# Editing a minibinder against a terminase small subunit

The target is the terminase small subunit from Microbacteriaceae, or possibly one domain of it.

Target sequence: MVARSVSVAAREGTTRELLEATRDRIAQAVEDEKTPARDLAALTKRLMETVREIEAIDAREAEAGNGEEVADGKFSAEAV

Starting binder sequence: PTEDEIDREVLLAIIEELRKIFKKYKSEYEKSGGSSSKDKKKPIKSMIKFIAYLIKILEKRLKKL

Co-folded model of the target and the binder:
Amino acid sequence: MVARSVSVAAREGTTRELLEATRDRIAQAVEDEKTPARDLAALTKRLMETVREIEAIDAREAEAGNGEEVADGKFSAEAV
Amino acid sequence: PTEDEIDREVLLAIIEELRKIFKKYKSEYEKSGGSSSKDKKKPIKSMIKFIAYLIKILEKRLKKL
Repeated sequence: MVARSVSVAAREGTTRELLEATRDRIAQAVEDEKTPARDLAALTKRLMETVREIEAIDAREAEAGNGEEVADGKFSAEAV
Repeated sequence: PTEDEIDREVLLAIIEELRKIFKKYKSEYEKSGGSSSKDKKKPIKSMIKFIAYLIKILEKRLKKL
């Protein structure tokens, strides 16, 4: 697993890149005055979920460097 | 009700929901505040800033209605 942490990080980085692109696209739609207000509810919900997933990935990468118990990102998600 | 009135009601509902989430994250940040672990507070602080930004954008759109 230690030797494979680079490939795990690469896979999570790829997921992170997709989430960032999704975040940016949704944020553009929220900022766009032409977007119907009705759509903003769904877009805002997806945007918050996307940002939360990005932060979860970052927390997992920080934990992987230190250990599993220190930064219990899953614990924070469970508290929600 | 006109489309503008419907849009106003939808925007207000979204803003109100975001304000509730904002208060929840601020409370979480303050409960964890003063602790030695700044790394745990960074994600919470980033979320607070992001929610505030969203509220500001939505309020700006509301004023244009």

Every structure and outcome here is a computed prediction, and none rests on measured binding.

Design 1. The edit p.Pro43Ile, in the binder's second helix, is predicted to improve binding over the starting sequence. Proline only grazes target Glu55, whereas isoleucine rests against both Glu55 and Asp58. The added contact may help, as may removing a proline, which cannot donate a helical backbone hydrogen bond. This design becomes the parent sequence, the running best on which edits are made and against which they are judged.

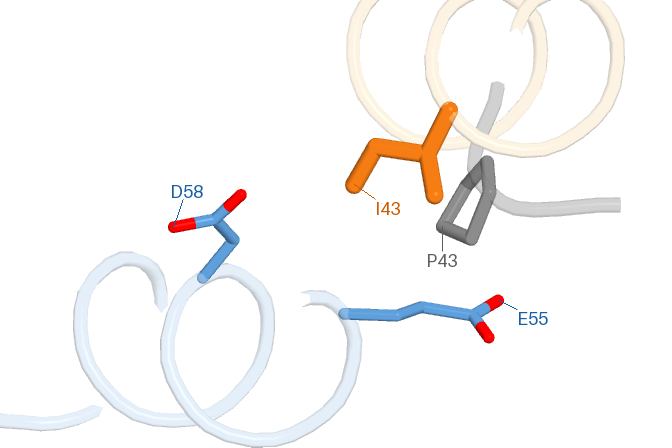
The p.Pro43Ile edit beside target Glu55 and Asp58, with the old side chain gray, the new one orange and target residues blue. Dashes in these pictures mark polar contacts in a single prediction; only those that persist from model to model count as bonds in the text.

Design 2. In the first helix, p.Glu17Phe is expected to hurt binding. Glutamate has no lasting contact with the target, while phenylalanine reaches target Thr44, and binder Val10 and Arg61 also gain contacts. These gains do not explain the setback, though the site may suit a charged, helix-friendly residue better than a ring. Glu17 stays.

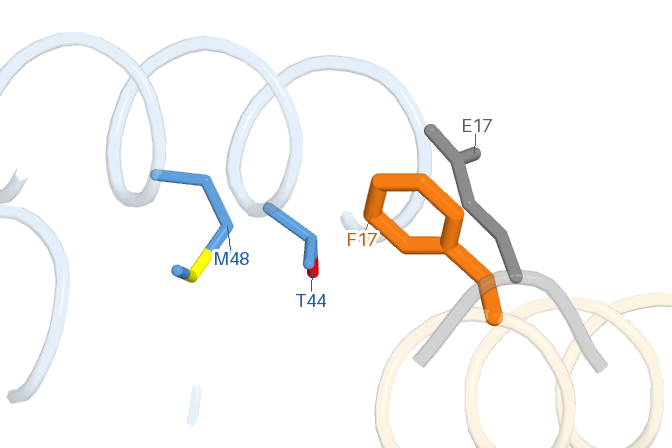
The p.Glu17Phe edit with target Thr44 and Met48.

Design 3. With p.Phe50Met + p.Lys64Asn, both in the second helix, predicted binding is about unchanged. Methionine keeps the ring's contacts with target Leu47 and Val51 but loses Met48. Asparagine replaces lysine's salt bridge to target Glu33 with a hydrogen bond. Each may preserve enough of the old interaction, or their effects may offset. Neither is kept.

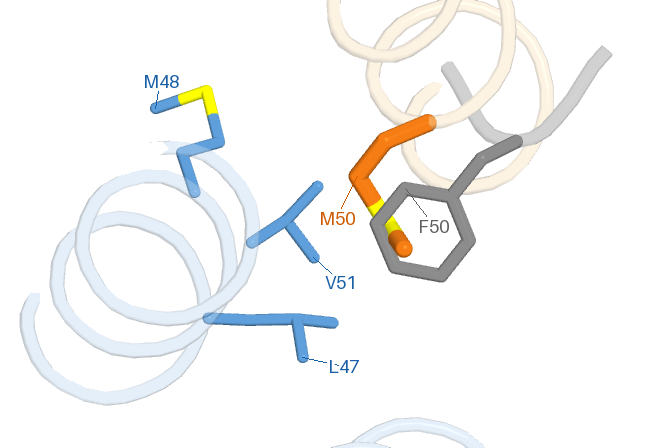
The p.Phe50Met edit with target Leu47, Met48 and Val51.

Design 4. The edit p.Val10Phe is predicted to impair binding severely and is discarded. Valine, in the first helix, lightly brushes target Ala37 and Ala41; with phenylalanine, the binder cannot be placed reliably. Alanines let a neighboring helix approach closely, so there is probably too little room for a ring.

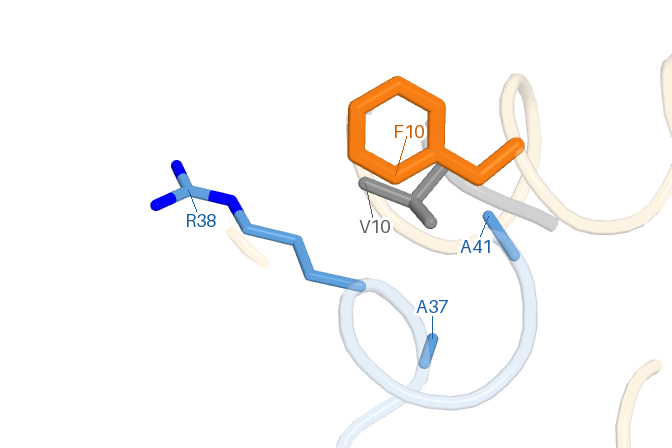
The p.Val10Phe edit with target Ala37, Arg38 and Ala41.

Design 5. Together, p.Leu18Gln + p.Arg61Tyr are expected to hurt binding greatly. In the parent sequence, Leu18 of the first helix lies against target Thr44 and Met48. Arg61, late in the second, leans on target Glu33 and hydrogen-bonds to the Thr35 backbone. The variant has no dependable bound arrangement. A polar amide at a hydrophobic contact and the loss of arginine's hydrogen-bonding group are both plausible causes. Both edits are dropped.

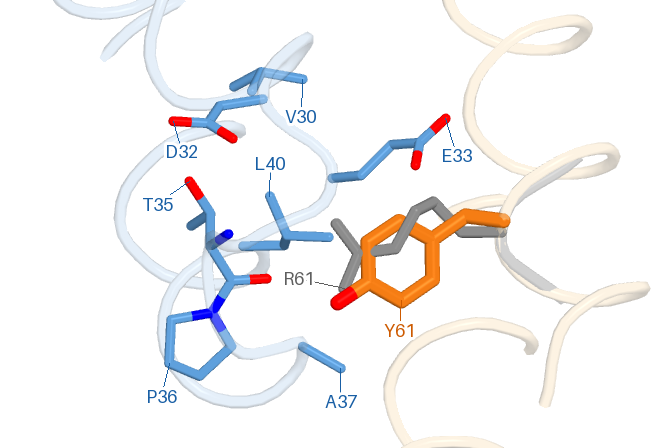
The p.Arg61Tyr edit, overlaid on the earlier pose, with target Val30, Asp32, Glu33, Thr35, Pro36, Ala37 and Leu40.

Design 6. On its own, p.Leu18Gly is predicted to impair binding. Leucine's packing against target Thr44 and Met48 shrinks to a faint touch on Met48. Glycine has no side chain to cover this surface and tends to loosen helices, either of which could account for the loss. Leu18 remains.

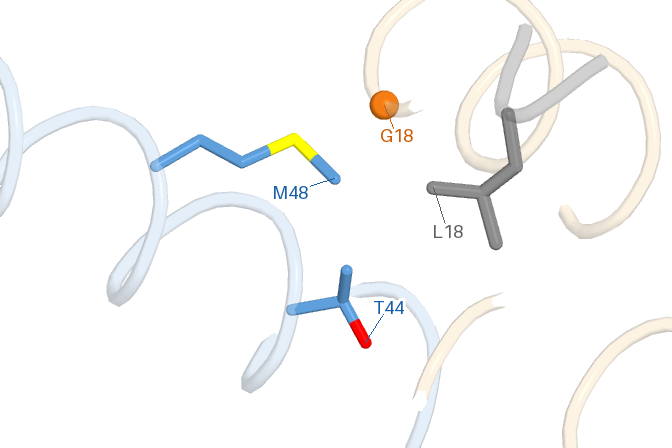
The p.Leu18Gly edit with target Thr44 and Met48.

Design 7. The second-helix edit p.Ile51Lys is expected to hurt binding badly. Isoleucine sits against target Met48, and the lysine variant yields no trustworthy placement. Since binder Leu18 and Phe50 also meet that methionine, lysine probably brings a charge into a hydrophobic cluster, where shedding its water is costly. The parent sequence stands.

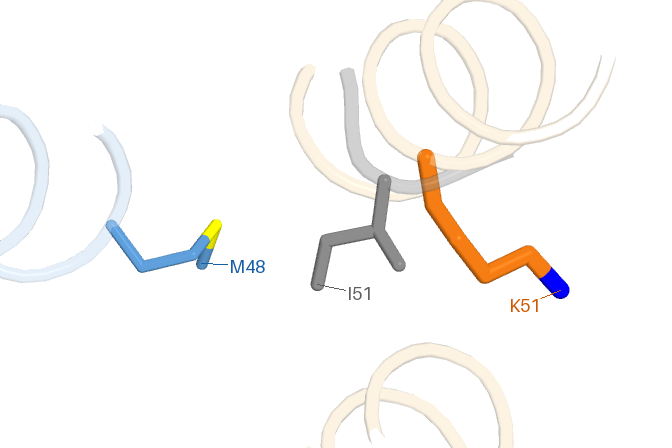
The p.Ile51Lys edit, overlaid on the earlier pose, with target Met48.

Design 8. The edit p.Phe50Leu is expected to help binding and joins the parent sequence. Leucine meets the same target residues as phenylalanine: Leu47, Met48 and Val51. Nearby, binder Met47 gains contact with target Met48 and Arg52, while binder Ile14 and Leu18 lose target Thr44. The smaller side chain may let the second helix settle better while still covering the hydrophobic patch, which methionine covers only partly in design 3.

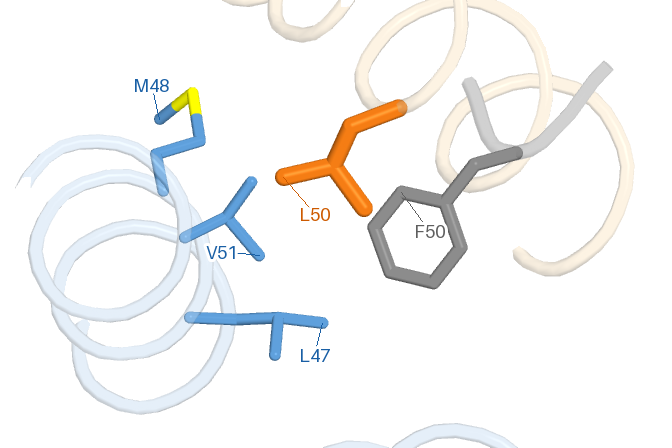
The p.Phe50Leu edit with target Leu47, Met48 and Val51.

Design 9. The pair p.Ile21Asn + p.Arg61Glu is predicted to impair binding sharply and is rejected. Ile21, in the first helix, only skims target Met48. Arg61 hydrogen-bonds to the backbone of target Asp32, Glu33 and Thr35 and lies against Glu33 and Leu40. No convincing complex emerges for the variant. Glutamate cannot donate those bonds and brings negative charge to an acidic loop, making it the likelier cause, although the edits are not separated.

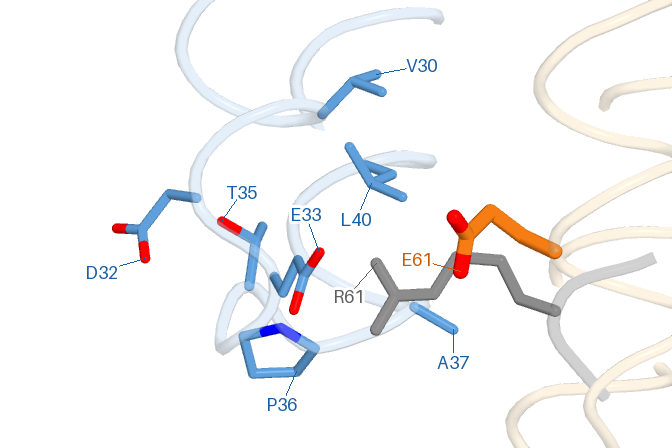
The p.Arg61Glu edit with target Val30, Asp32, Glu33, Thr35, Pro36, Ala37 and Leu40.

Design 10. In the loop between the binder's helices, p.Ser36Gly leaves predicted binding essentially the same. Neither residue holds a contact with the target, which fits the lack of effect. Serine is retained.

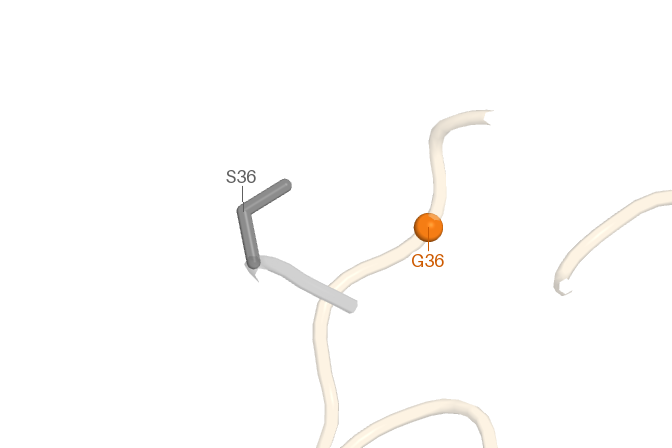
The p.Ser36Gly edit, with the old binder overlaid on the new pose and no target residue near enough to draw.

Design 11. Late in the first helix, p.Glu28Ile is expected to hurt binding and is not adopted. Neither side chain engages the target consistently, so the contacts offer no explanation. One possibility is that glutamate supports the binder's own fold better than a hydrophobic, beta-branched residue does.

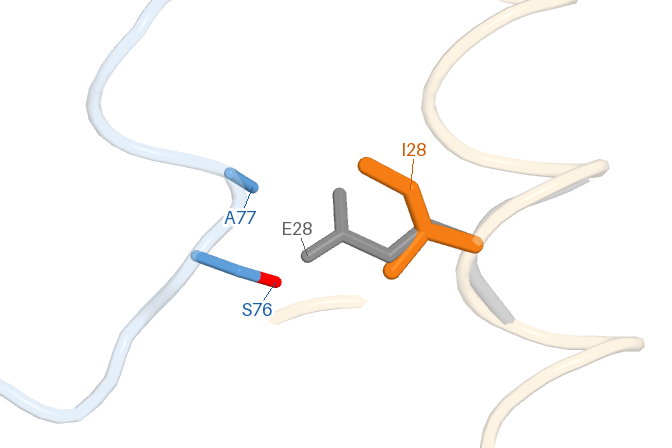
The p.Glu28Ile edit with target Ser76 and Ala77, the old binder overlaid on the new pose.

Design 12. Combining p.Ile14Leu + p.Leu58Tyr is predicted to improve binding. In the first helix, Leu14 keeps isoleucine's contacts with target Leu40 and Ala41. In the second, Tyr58 keeps leucine's contact with target Leu40, adds Val30 and hydrogen-bonds to Thr44. A ring tipped with a hydroxyl seems well suited to a hydrophobic surface bordered by threonine, but the gain belongs to the pair. Both edits enter the parent sequence.

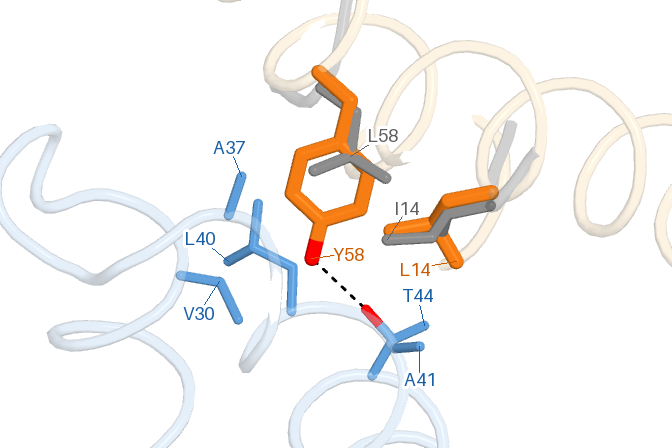
The p.Ile14Leu + p.Leu58Tyr edits with target Val30, Ala37, Leu40, Ala41 and Thr44.

Design 13. The edits p.Asp39Phe + p.Tyr58Thr are predicted to impair binding, and neither is kept. Early in the second helix, position 39 trades its contact with target Ala59 for Ala62. Threonine at 58 loses tyrosine's hold on target Val30, Leu40 and Thr44. It is probably too short to span that surface, though the phenylalanine may share the blame.

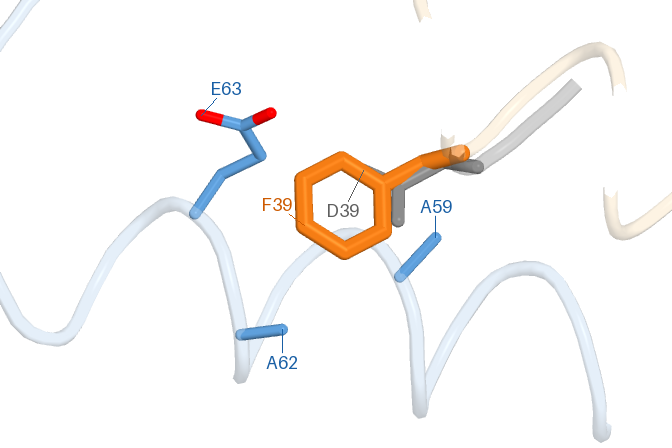
The p.Asp39Phe edit with target Ala59, Ala62 and Glu63.

Design 14. Made together, p.Lys23Arg + p.Asp39Glu are expected to help binding, and both are carried forward. Position 23, in the first helix, has no stable target contact before or after. Aspartate at 39 meets only target Ala59, while the longer glutamate also reaches Ala62 and Glu63. The extra reach may outweigh the like charge of Glu63 and a lost salt bridge between binder Lys42 and target Glu55, but an indirect contribution from Arg23 remains possible.

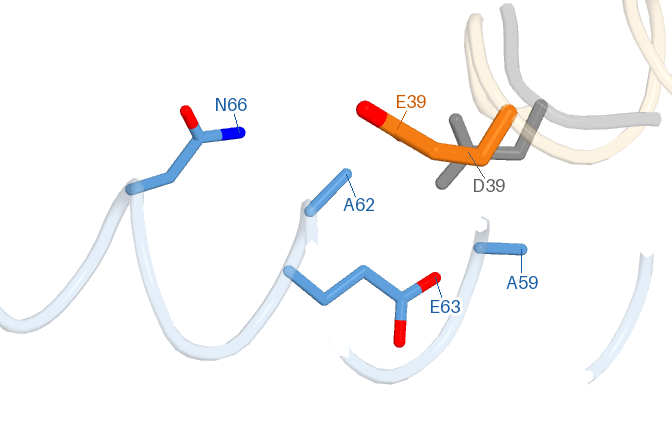
The p.Asp39Glu edit with target Ala59, Ala62, Glu63 and Asn66.

Design 15. After p.Glu39Ala + p.Ile57Leu, predicted binding holds about level. Alanine touches only target Ala59, but the repulsion from Glu63 is gone and binder Lys42 regains its salt bridge, so the changes may cancel. At 57, in the second helix, leucine contacts target Val30 and Glu31 as isoleucine does. The parent sequence is unchanged.

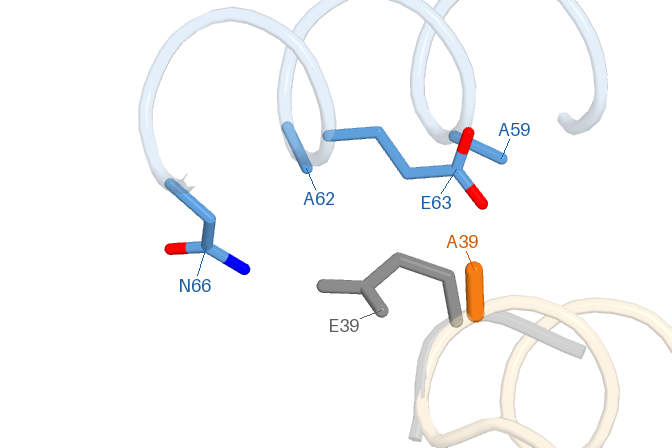
The p.Glu39Ala edit with target Ala59, Ala62, Glu63 and Asn66.

Design 16. The second-helix edit p.Lys42Arg makes no appreciable difference to predicted binding and is set aside. Both side chains are positive and make only glancing contact with target Glu55, so the target probably sees little change.

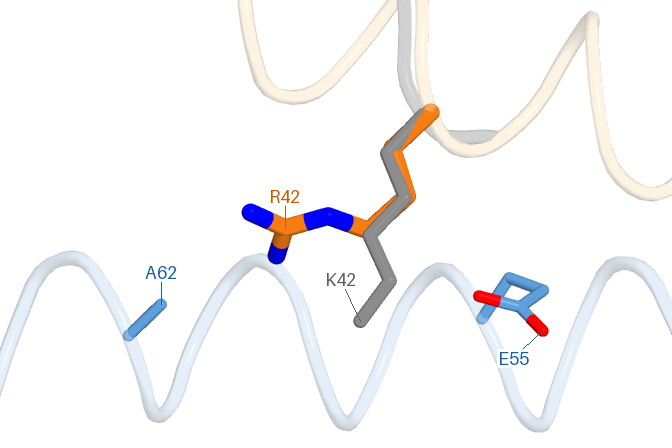
The p.Lys42Arg edit with target Glu55 and Ala62.

Design 17. In the second helix, p.Leu54Met + p.Ile57Tyr are expected to hurt binding heavily. Methionine keeps leucine's contact with target Leu47 and adds Thr44. Tyrosine still lies against target Val30 and Glu31 and adds hydrogen bonds to their backbone. However, binder Arg61 and Lys64 both lose their packing against target Glu33. The longer side chains may disturb the fit along this loop, though the contacts explain so large a drop poorly. Neither edit is retained.

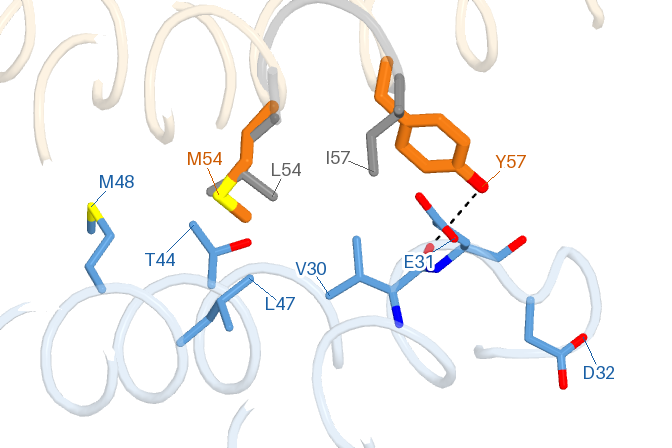
The p.Leu54Met + p.Ile57Tyr edits with target Val30, Glu31, Asp32, Thr44, Leu47 and Met48.

Design 18. With p.Ser37Gln + p.Ile57Val, binding is expected to stay much the same. In the binder's loop, glutamine loses serine's faint contact with target Glu63. The shorter valine only just reaches target Val30 and Glu31. The binder also shifts, and its Glu39 no longer sits close to the like charge of target Glu63, which may offset the lighter packing. The parent sequence is kept.

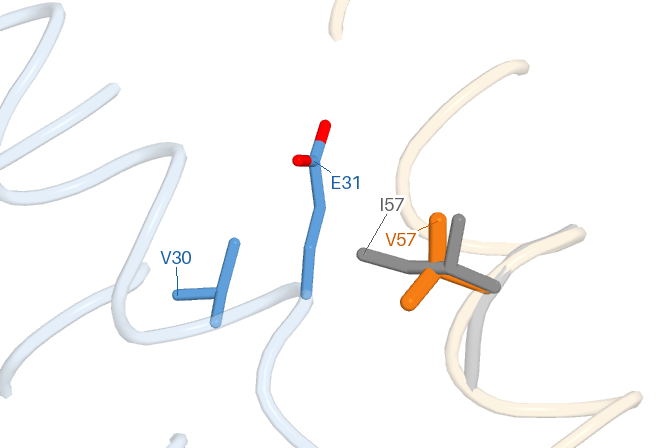
The p.Ile57Val edit with target Val30 and Glu31, the old binder overlaid on the new pose.

The best overall is design 14, carrying p.Ile14Leu + p.Lys23Arg + p.Asp39Glu + p.Pro43Ile + p.Phe50Leu + p.Leu58Tyr. It is predicted to bind far better than the starting sequence, and its interface is modelled with confidence.

Final binder sequence: PTEDEIDREVLLALIEELRKIFRKYKSEYEKSGGSSSKEKKKIIKSMIKLIAYLIKIYEKRLKKL

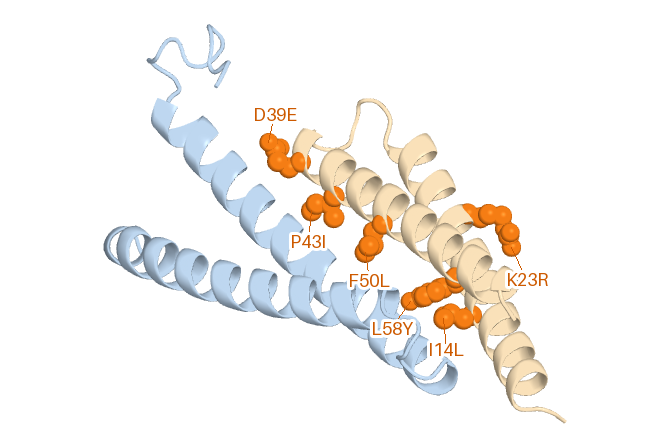
The whole final complex, with the target pale blue, the binder pale orange and side chains that differ from the start as orange spheres.

Against this target, the predictions favor a hydrophobic center in which binder Met47, Leu50, Ile51 and Leu54 cover target Leu47, Met48 and Val51, with leucine preferred to phenylalanine at 50. Alongside, they favor a compact Val10 against target Ala37, and leucines at 14 and 18 against target Leu40, Ala41 and Thr44. Isoleucine is preferred to proline at binder position 43, next to target Arg52 and Glu55.

Toward the target's acidic loop, the favored binder uses Tyr58 to cover target Val30 and Leu40 and hydrogen-bond to Thr44. Its Arg61 bonds to the loop backbone, its Tyr53 to target Glu31, and its Lys64 forms a salt bridge with target Glu33. The evidence for binder positions 14, 54, 58 and 61 comes only from paired edits, and Tyr53 is untested. Other pairs suggest some latitude: glutamate or alanine at 39, isoleucine, leucine or valine at 57, and lysine or asparagine at 64.

In the binder, the predictions disfavor phenylalanine at 10 or 17, glycine at 18, isoleucine at 28 and lysine at 51, as well as the pairs that replace Arg61, shorten Tyr58 or lengthen 54 and 57 together. They favor side chains whose size and polarity match the facing surface, and added contacts alone do not ensure better predicted binding.